The target was a hemoglobin from Pseudomonadota: MKSITLFDAVGGESKFIELCEHFYNKVLADPLLAQLFDRPEEDHAGRLAAWFTEVFGGPARHTETRGGFSTMVRSHYGLKITAPQREAWLEYMKQSTTELNWSQQTSDALIGYLNQHSKFSVRDSHAYPKDQPTGKTS

The starting design was an 86-residue minibinder: MKLSKEEILEKVMRLLGRGKGKPGFNGLEDEEDARAFVREFVERNEDLDEEDLDTAAEIIAEVFDLDEEFAEYLKRLAREIKKELQ

Folding the sequences together gives this model.
């Protein structure tokens, strides 16, 4: 297969927005995960989609509008994310890609990336105290 | 360490997310893939000192689900590549 970014492979930013909206409908309906989001009316889906866009080869939407990678990392500080929460989060994302008819290859690429990144998020959520009260969780 | 761990993680994850040769993570499963990734990482980040490269190698090994022994190998490899580029 000729090399392309995940951003190009899924069809661009609108596909990440669709995915993240679908995903957050699941997450906010599950009390296990909803407790991690103390501001439920925030645009969590838009923030996550902007981050995916930037990370996977699209334009730098998250850096331009959402505070960049370090803000994303710091938003997890103090949450004390549990292993069941991480597992549920990843499963909802996998289900969302399937329900939106992503190819196996694009779904596996996204989930593989998030599997690794979420390990660092879990570790940081226990290692550092809660950051600024006005910070937002993605 | 000149950079924070967060900054080094960002550099690793940005390179990985670009998925050269394949979308996402799907092609980085063996020693050859890890060596190629480390070479590209060092080439793109020539100003990192050895402490930052050690941290990067640990993160890369974790991303590839490789053990501590391979992480130590990647540290040596990154230092070797840095010497080659000087």
């Amino acid at each position: 297969m000729k090399s392309i970014t995940l951003f190009d492979a899924v069809g661009g930013e609108s596909k990440f927005i669709e995915l993240c909206e679908h995903f957050y409908n699941k997450v906010l309906a599950d009390p296990l995960l909803a407790q991690l989001f103390d501001r439920p009316e925030e645009d969590h889906a838009g923030r996550l989609a902007a981050w995916f866009t930037e990370v996977f080869g699209g334009p730098a939407r998250h850096t331009e509008t959402r505070g960049g990678f370090s803000t994303m990392v710091r938003s997890h500080y103090g949450l004390k994310i549990t292993a069941p929460q991480r597992e549920a989060w990843l499963e909802y994302m996998k289900q969302s890609t399937t329900e939106l008819n992503w190819s196996q290859q694009t779904s596996d690429a996204l989930i593989g990336y998030l599997n690794q990144h979420s390990k660092f998020s879990v570790r940081d959520s226990h290692a550092y105290p809660k950051d600024q009260p006005t910070g937002k969780t993605s | 360490m000149k950079l924070s761990k967060e900054e080094i993680l960002e550099k690793v994850m940005r390179l990985l997310g670009r998925g050269k040769g394949k979308p996402g993570f799907n092609g980085l499963e063996d020693e050859e893939d890890a060596r190629a990734f480390v070479r590209e990482f060092v080439e793109r980040n020539e100003d990192l000192d050895e402490e930052d490269l050690d941290t990067a190698a640990e993160i890369i090994a974790e991303v590839f689900d490789l053990d501590e022994e391979f992480a130590e190998y990647l540290k040596r490899l990154a230092r070797e590549i840095k010497k080659e580029l000087q």

The site lay on a largely helical face of the target, where the aromatic rings of Phe69, Tyr113 and Phe120 were flanked by charged residues. The binder laid its first helix across this face, with Leu9 and Met13 against the rings and Arg14 paired with the target's Glu54. Binder residues Glu62, Val63 and Asp65, in and just after the third helix, met the target around Lys119, Phe120 and Arg123. All structures and binding effects here were computed, and would need confirming by experiment.

## Mutant 1: E6L

E6L was predicted to be a wash. In the binder's first helix, Glu6 had formed a salt bridge with the target's Arg74 and a hydrogen bond with Tyr77. Leucine instead lay against Phe69, Ser70 and Val73 in a shifted pose. Nonpolar contact may have offset the lost polar bonds, and the starting sequence remained the working design.

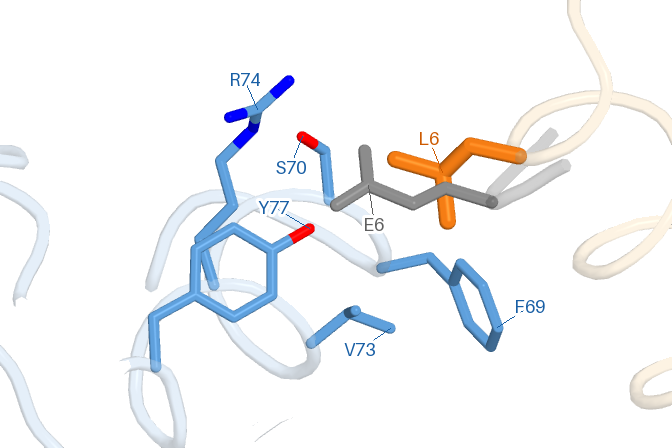
E6L, with the old side chain in gray, the new one in orange, and target residues including Phe69, Arg74 and Tyr77 in blue. Each close-up shows one of several predicted models, with close polar atoms joined by dashes; the text goes by what most predictions agree on, which may be fewer bonds.

## Mutant 2: L9Q/G17Y/K22W

After L9Q/G17Y/K22W, the binder was expected to hold the target more loosely than the working design did. No reliable pose emerged. Glutamine put a polar group where Leu9 had met the target's Phe69 and Phe120, while large rings replaced Gly17, near Val55, and the loop residue Lys22, near Ser3. Any of these swaps could have been responsible, and none was kept.

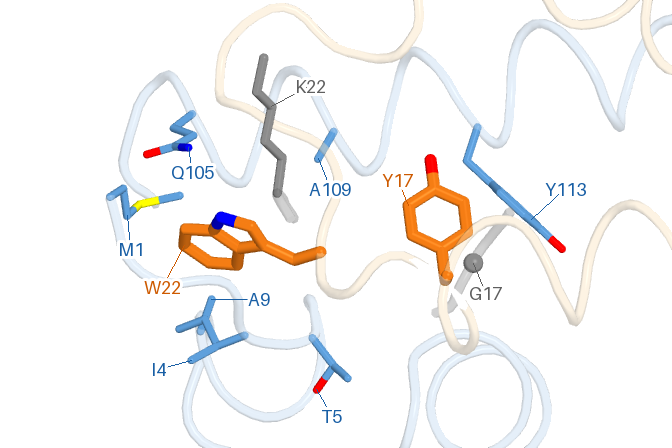
K22W and G17Y laid onto the earlier pose, with the target's Ile4, Gln105 and Tyr113.

## Mutant 3: K20Y/V63I

Per the model, K20Y/V63I probably boosted affinity. Lys20, in the loop after the binder's first helix, had only grazed the target's Ser3. In a shifted pose, tyrosine settled among the target's Ile4, Thr5, Leu6, Ala9, Thr106 and Ala109 and hydrogen-bonded to Gln105. Ile63 kept valine's partners, Gln116 and Phe120. The newly buried ring was the likelier source of the gain, though it was not tested alone. Both swaps entered the working design.

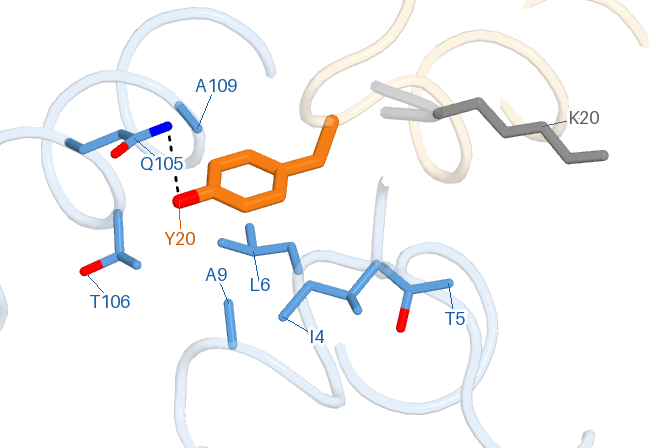
K20Y, with the old binder laid onto the new pose, beside the target's Ile4, Leu6, Gln105 and Ala109.

## Mutant 4: M13F

M13F was likely an improvement in predicted binding. Midway along the binder's first helix, Met13 had touched the target's Phe69, Tyr113 and His117. Phenylalanine kept the backbone hydrogen bond to Tyr113 and lay against Tyr113, Gln116, His117 and Phe120. A flat, rigid ring plausibly fitted this aromatic surface better than a flexible chain. The swap was carried forward.

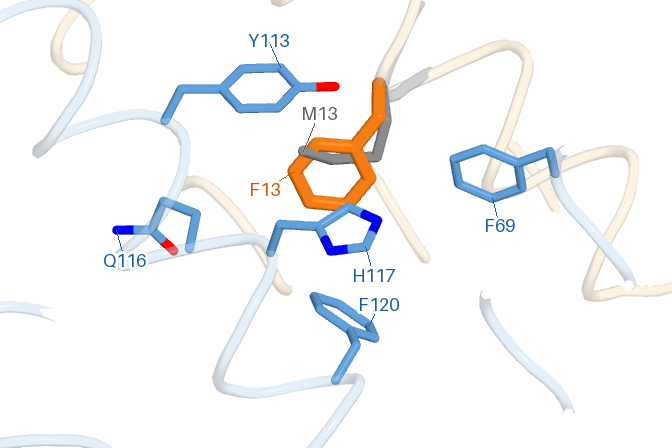
M13F among the target's Phe69, Tyr113, Gln116, His117 and Phe120.

## Mutant 5: E10I/R14Q

With E10I/R14Q, the modelled binder held on about as tightly as the working design. Ile10 extended glutamate's contact with the target's Phe69 to Ser70 and Val73, while Gln14 gave up the salt bridge to Glu54 and touched Phe69. Either the effects cancelled or both were small. The working design stayed unchanged.

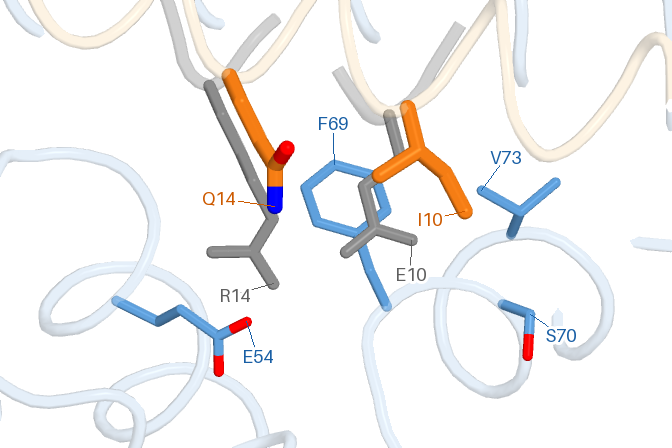
R14Q and E10I near the target's Glu54, Phe69, Ser70 and Val73.

## Mutant 6: E10D/F13L/R14Q

The model indicated that E10D/F13L/R14Q lowered affinity sharply. The binder could no longer be placed with confidence, and the mutant was dropped. Because Gln14 had been tolerated in mutant 5, suspicion fell on the other swaps. Leu13 lacked the ring that had met the target's His117 and Phe120, and aspartate at position 10 was shorter than glutamate and less favorable in a helix.

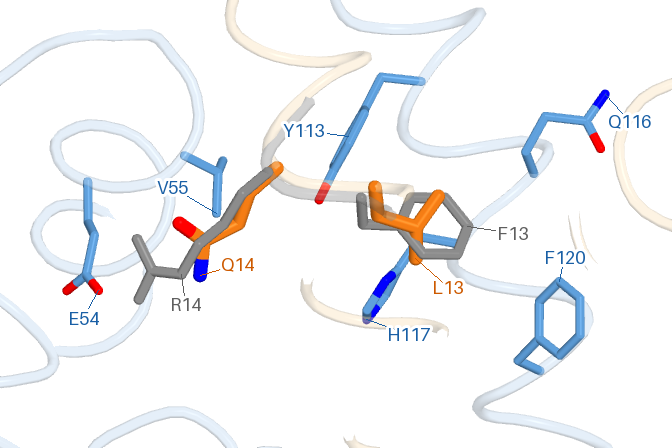
F13L and R14Q with the target's Glu54, Tyr113, His117 and Phe120.

## Mutant 7: L9R/E10K/R14Y

L9R/E10K/R14Y came out as a likely improvement in computed binding. Arg9 preserved leucine's contact with the target's Phe120 and added a salt bridge to Asp124, despite the nearby positive charge of Arg123. Lys10 stayed against Phe69. Tyr14 replaced the salt bridge to Glu54 with a hydrogen bond and also covered Val55 and Phe69.

Arginine and tyrosine each offer a surface for packing and a polar tip, which may have suited this border between nonpolar and acidic residues. The credit could not be divided, and all three swaps joined the working design.

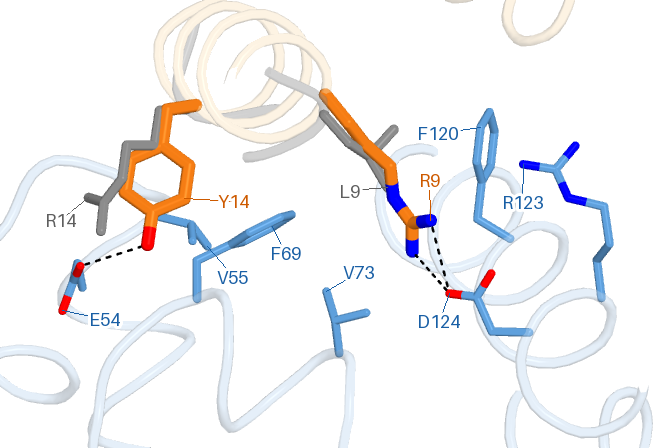
R14Y and L9R with the target's Glu54, Val55, Phe120, Arg123 and Asp124.

## Mutant 8: F13H/L28M

After F13H/L28M, the predicted hold was far looser than the working design's. His13 touched the target's Phe69, His117 and Phe120 and hydrogen-bonded to His117, but lost the contacts with Tyr113, including the backbone bond. The binder's loop residue 28 went from marginal contact to none that lasted. The smaller, more polar ring at position 13 seemed the likelier cause, and neither swap was retained.

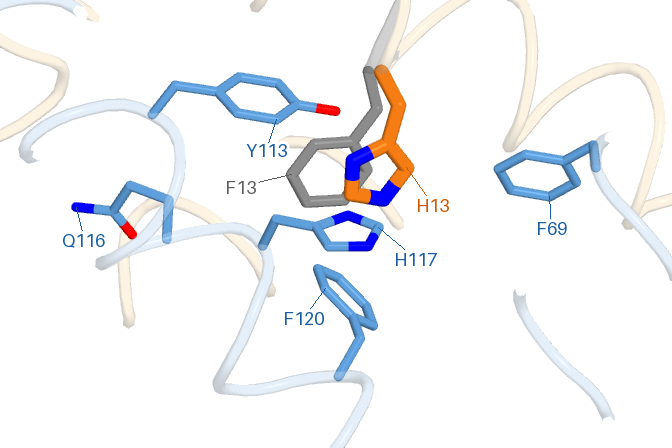
F13H beside the target's Phe69, Tyr113, His117 and Phe120.

## Mutant 9: R9M/K10E/Y14M

Per the model, R9M/K10E/Y14M probably cut affinity severely. Met9 lay against the target's Phe69, Val73 and Phe120 but could not pair with Asp124. Met14 still touched Glu54 and Val55, without a hydrogen bond, and Glu10 remained on Phe69. The pose shifted, and the binder's Glu6 lost Phe69 and Ser70. Nonpolar contact apparently could not replace the polar bonds, so the mutant was set aside.

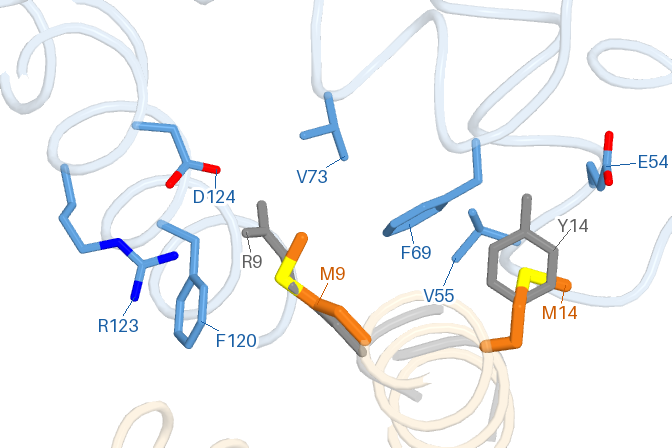
R9M and Y14M with the target's Glu54, Val55, Phe120 and Asp124.

## Mutant 10: L66K

L66K was likely a wash for predicted binding. This loop position after the binder's third helix made no lasting contact with the target as leucine or lysine, which probably explained the indifference. Leu66 stayed.

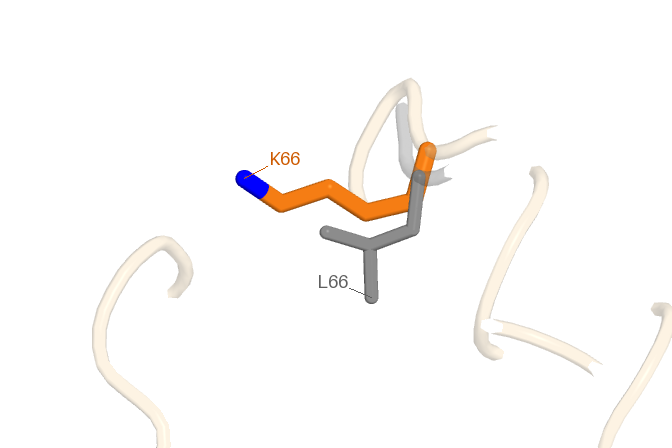
L66K, with no target residue close enough to be drawn.

## Mutant 11: G17L

After G17L, the binder was expected to grip far more loosely than the working design, and no dependable pose was found. The binder's Gly17 had lightly touched the target's Val55, Phe56 and Tyr113. Such light contact need not mean spare room: the helix may have passed too close to admit a leucine. Glycine was kept.

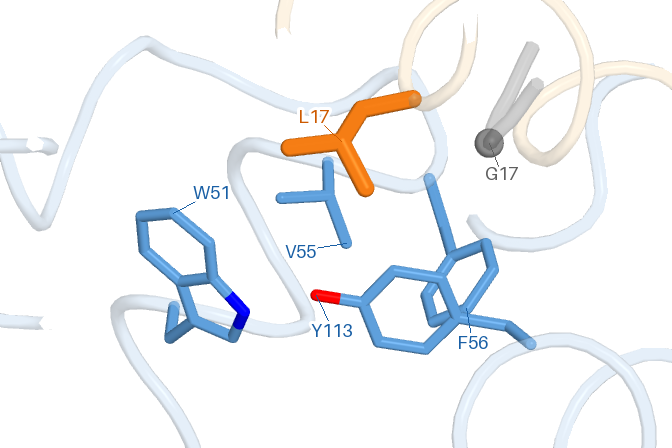
G17L facing the target's Trp51, Val55, Phe56 and Tyr113.

## Mutant 12: L16I/R18L

L16I/R18L greatly lowered the modelled affinity and left the pose uncertain. The binder's Leu16 had rested on the target's Tyr113, while Arg18 had touched Gly57 and hydrogen-bonded to the backbone of Glu54. Leucine's side chain could not make that bond, and isoleucine, branching next to the backbone, may have fitted poorly at position 16. The causes were inseparable, and both swaps were discarded.

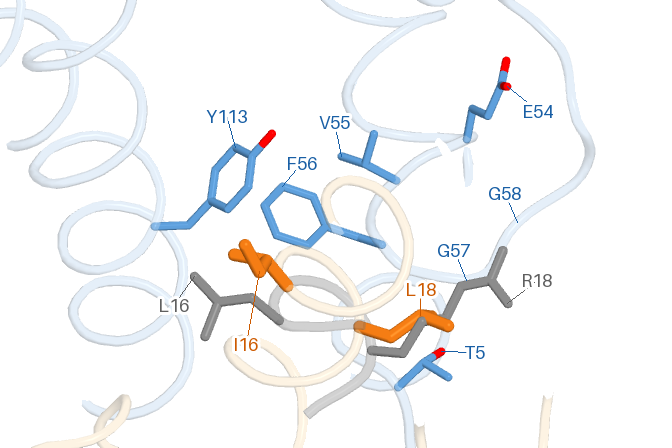
R18L and L16I near the target's Glu54, Gly57 and Tyr113.

## Mutant 13: L16G/I63V

L16G/I63V was predicted to be an improvement. Gly16 gave up most of leucine's contact with the target's Tyr113, and the restored Val63 touched His117 and Phe120 instead of Gln116 and Phe120. The binder's Arg9 gained Val73, and Phe13 gained Phe69 while losing its packing against Tyr113 and Gln116. Tyr14 left Phe69. Smaller side chains may have let the helices settle differently, though the contacts gave no clear explanation. This became the working design.

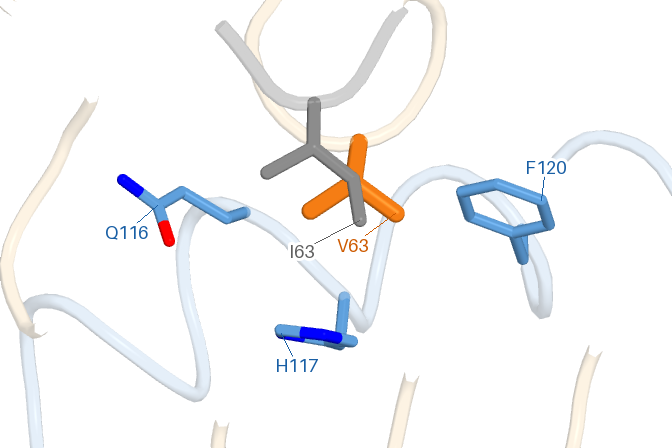
I63V against the target's Gln116, His117 and Phe120.

## Mutant 14: R9M/V63A

With R9M/V63A, the computed hold was looser than the working design's. Met9 kept the target's Phe69 and Val73 but lost Phe120 and the salt bridge to Asp124. Ala63 touched Phe120 but no longer reached His117. Either loss could have mattered, and neither swap was adopted.

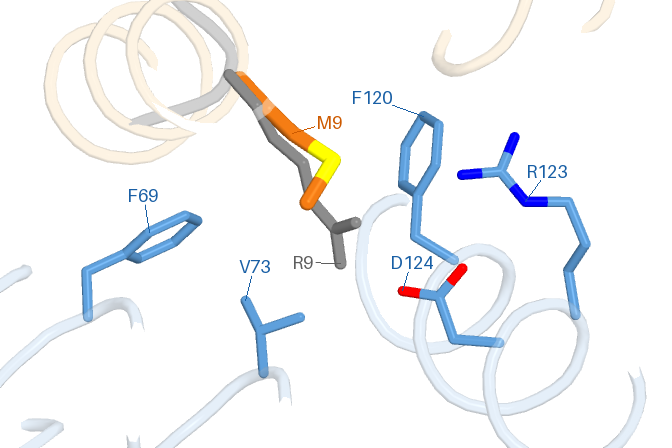
R9M with the target's Phe69, Val73, Phe120, Arg123 and Asp124.

## Mutant 15: G17A/V63I

Per the model, G17A/V63I probably reduced affinity by a wide margin. Ala17 pressed against the target's Val55, Phe56 and Tyr113, and Ile63 traded His117 for Gln116. Meanwhile, the binder's Phe13 lost its backbone hydrogen bond to Tyr113, and Tyr20 lost Ala109. The added bulk may have propped the binder away from the surface. The working design stood.

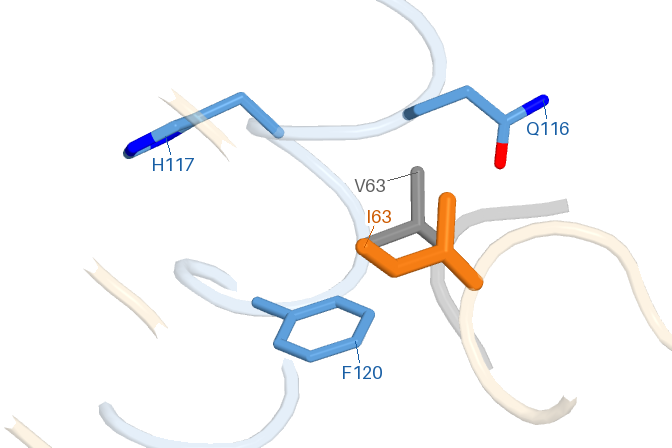
V63I beside the target's Gln116, His117 and Phe120.

## Mutant 16: G17A/E29L

G17A/E29L was likely a major setback for predicted binding, and was not kept. Ala17 again met the target's Val55, Phe56 and Tyr113, and the binder's Val63 lost His117. Loop position 29 had no stable contact before or after. Alanine was therefore the main suspect, suggesting that even a methyl group was too much at position 17.

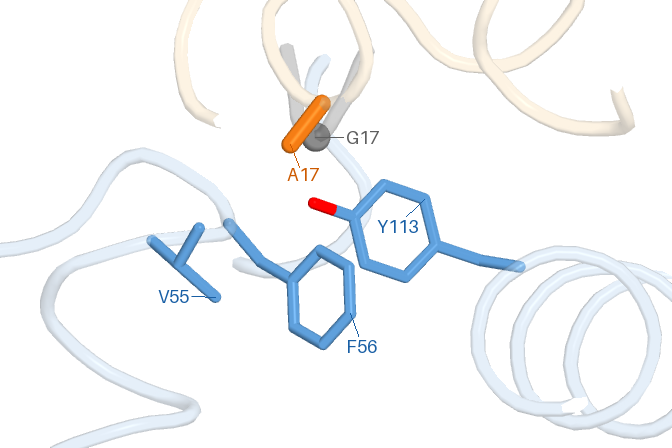
G17A against the target's Val55, Phe56 and Tyr113.

## Mutant 17: V63I

After V63I alone, the modelled binder held on more loosely than the working design, so valine stayed. Isoleucine again touched the target's Gln116 and Phe120 instead of His117 and Phe120, and a new contact between the binder's Phe25 and Tyr113 did not compensate. This suggested that valine had contributed to the gain in mutant 13. The loss was milder than in mutant 15, further implicating Ala17 there.

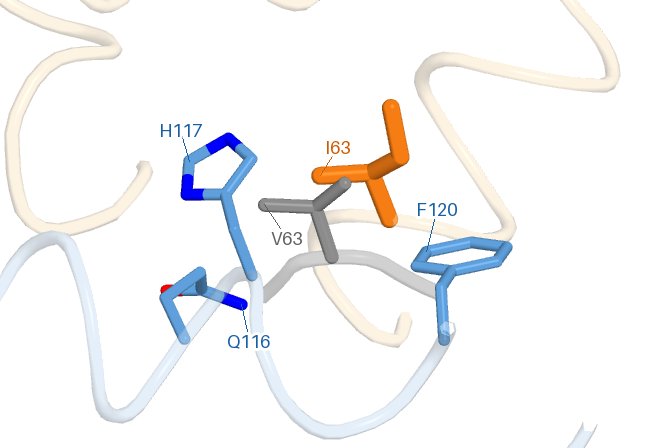
V63I with the target's Gln116, His117 and Phe120.

## Mutant 18: K22V/D30N

The model indicated that K22V/D30N lowered affinity steeply, leaving no credible pose. The binder's Lys22 had only brushed the target's Ser3, and Asp30 had made no lasting contact, so the contacts did not explain the result. The swaps may have altered the loop carrying Tyr20. Both were rejected.

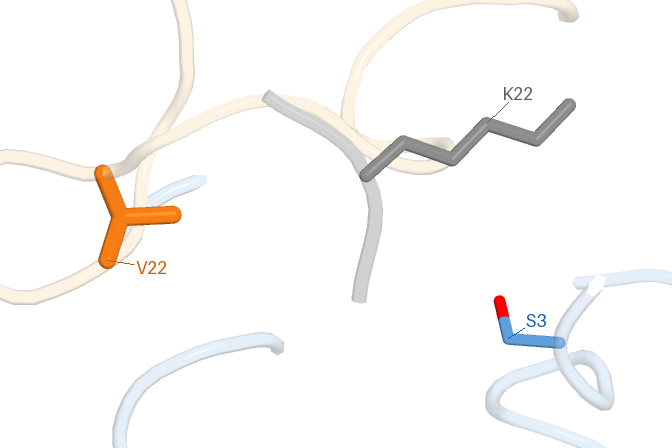
K22V laid onto the earlier pose, near the target's Ser3.

## Mutant 19: E6R/G17N

E6R/G17N was predicted to be a large setback, with no well-defined pose. The binder's Glu6 had touched the target's Phe69 and hydrogen-bonded to Ser70. Arginine reversed its charge near the target's Arg74, while asparagine added bulk at position 17. The earlier glycine replacements pointed to Asn17, though Arg6 may have contributed. Neither was carried forward.

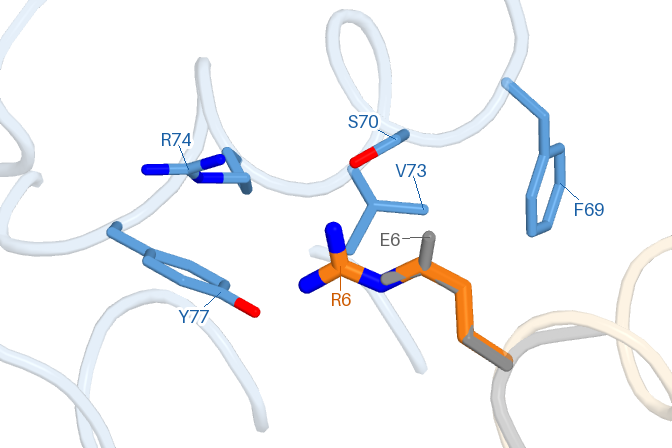
E6R laid onto the earlier pose, with the target's Phe69, Ser70, Arg74 and Tyr77.

## What the target wanted

The best design was mutant 13, which carried L9R/E10K/M13F/R14Y/L16G/K20Y relative to the start and was predicted to bind far better, with a confidently modelled interface.

Its sequence was: MKLSKEEIRKKVFYLGGRGYGKPGFNGLEDEEDARAFVREFVERNEDLDEEDLDTAAEIIAEVFDLDEEFAEYLKRLAREIKKELQ

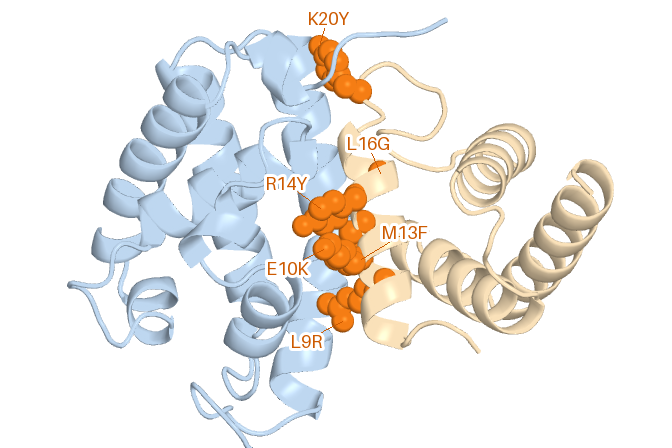
The final complex, with the target in pale blue, the binder in pale orange, and side chains that differ from the start as orange spheres.

At the center, the predictions favored a nonpolar aromatic ring at binder position 13, against the target's Phe69, His117 and Phe120. Around it they favored side chains that both packed and made polar bonds: Arg9 reaching the target's Asp124, Tyr14 covering Trp51 and Val55 while bonding to Glu54, and Tyr20 lying between the target's N-terminal residues and Gln105, Thr106 and Ala109. These three arrived alongside other swaps, so their individual credit remained an inference.

On the third helix, valine at position 63 was preferred to isoleucine. It shared the target's Phe120 with the binder's Ile59 and Glu62, while Glu62 and Asp65 supplied negative charges for the target's Arg123 and Lys119. Binder positions 6 and 10, beside Phe69, seemed more permissive.

Above all, the predictions favored leaving binder position 17 as glycine, since every mutant with a side chain there fared worse. They also argued against leucine or histidine at position 13, against giving up the polar tips at 9 and 14 together, and against assuming that a loop residue was free to change because it made little contact.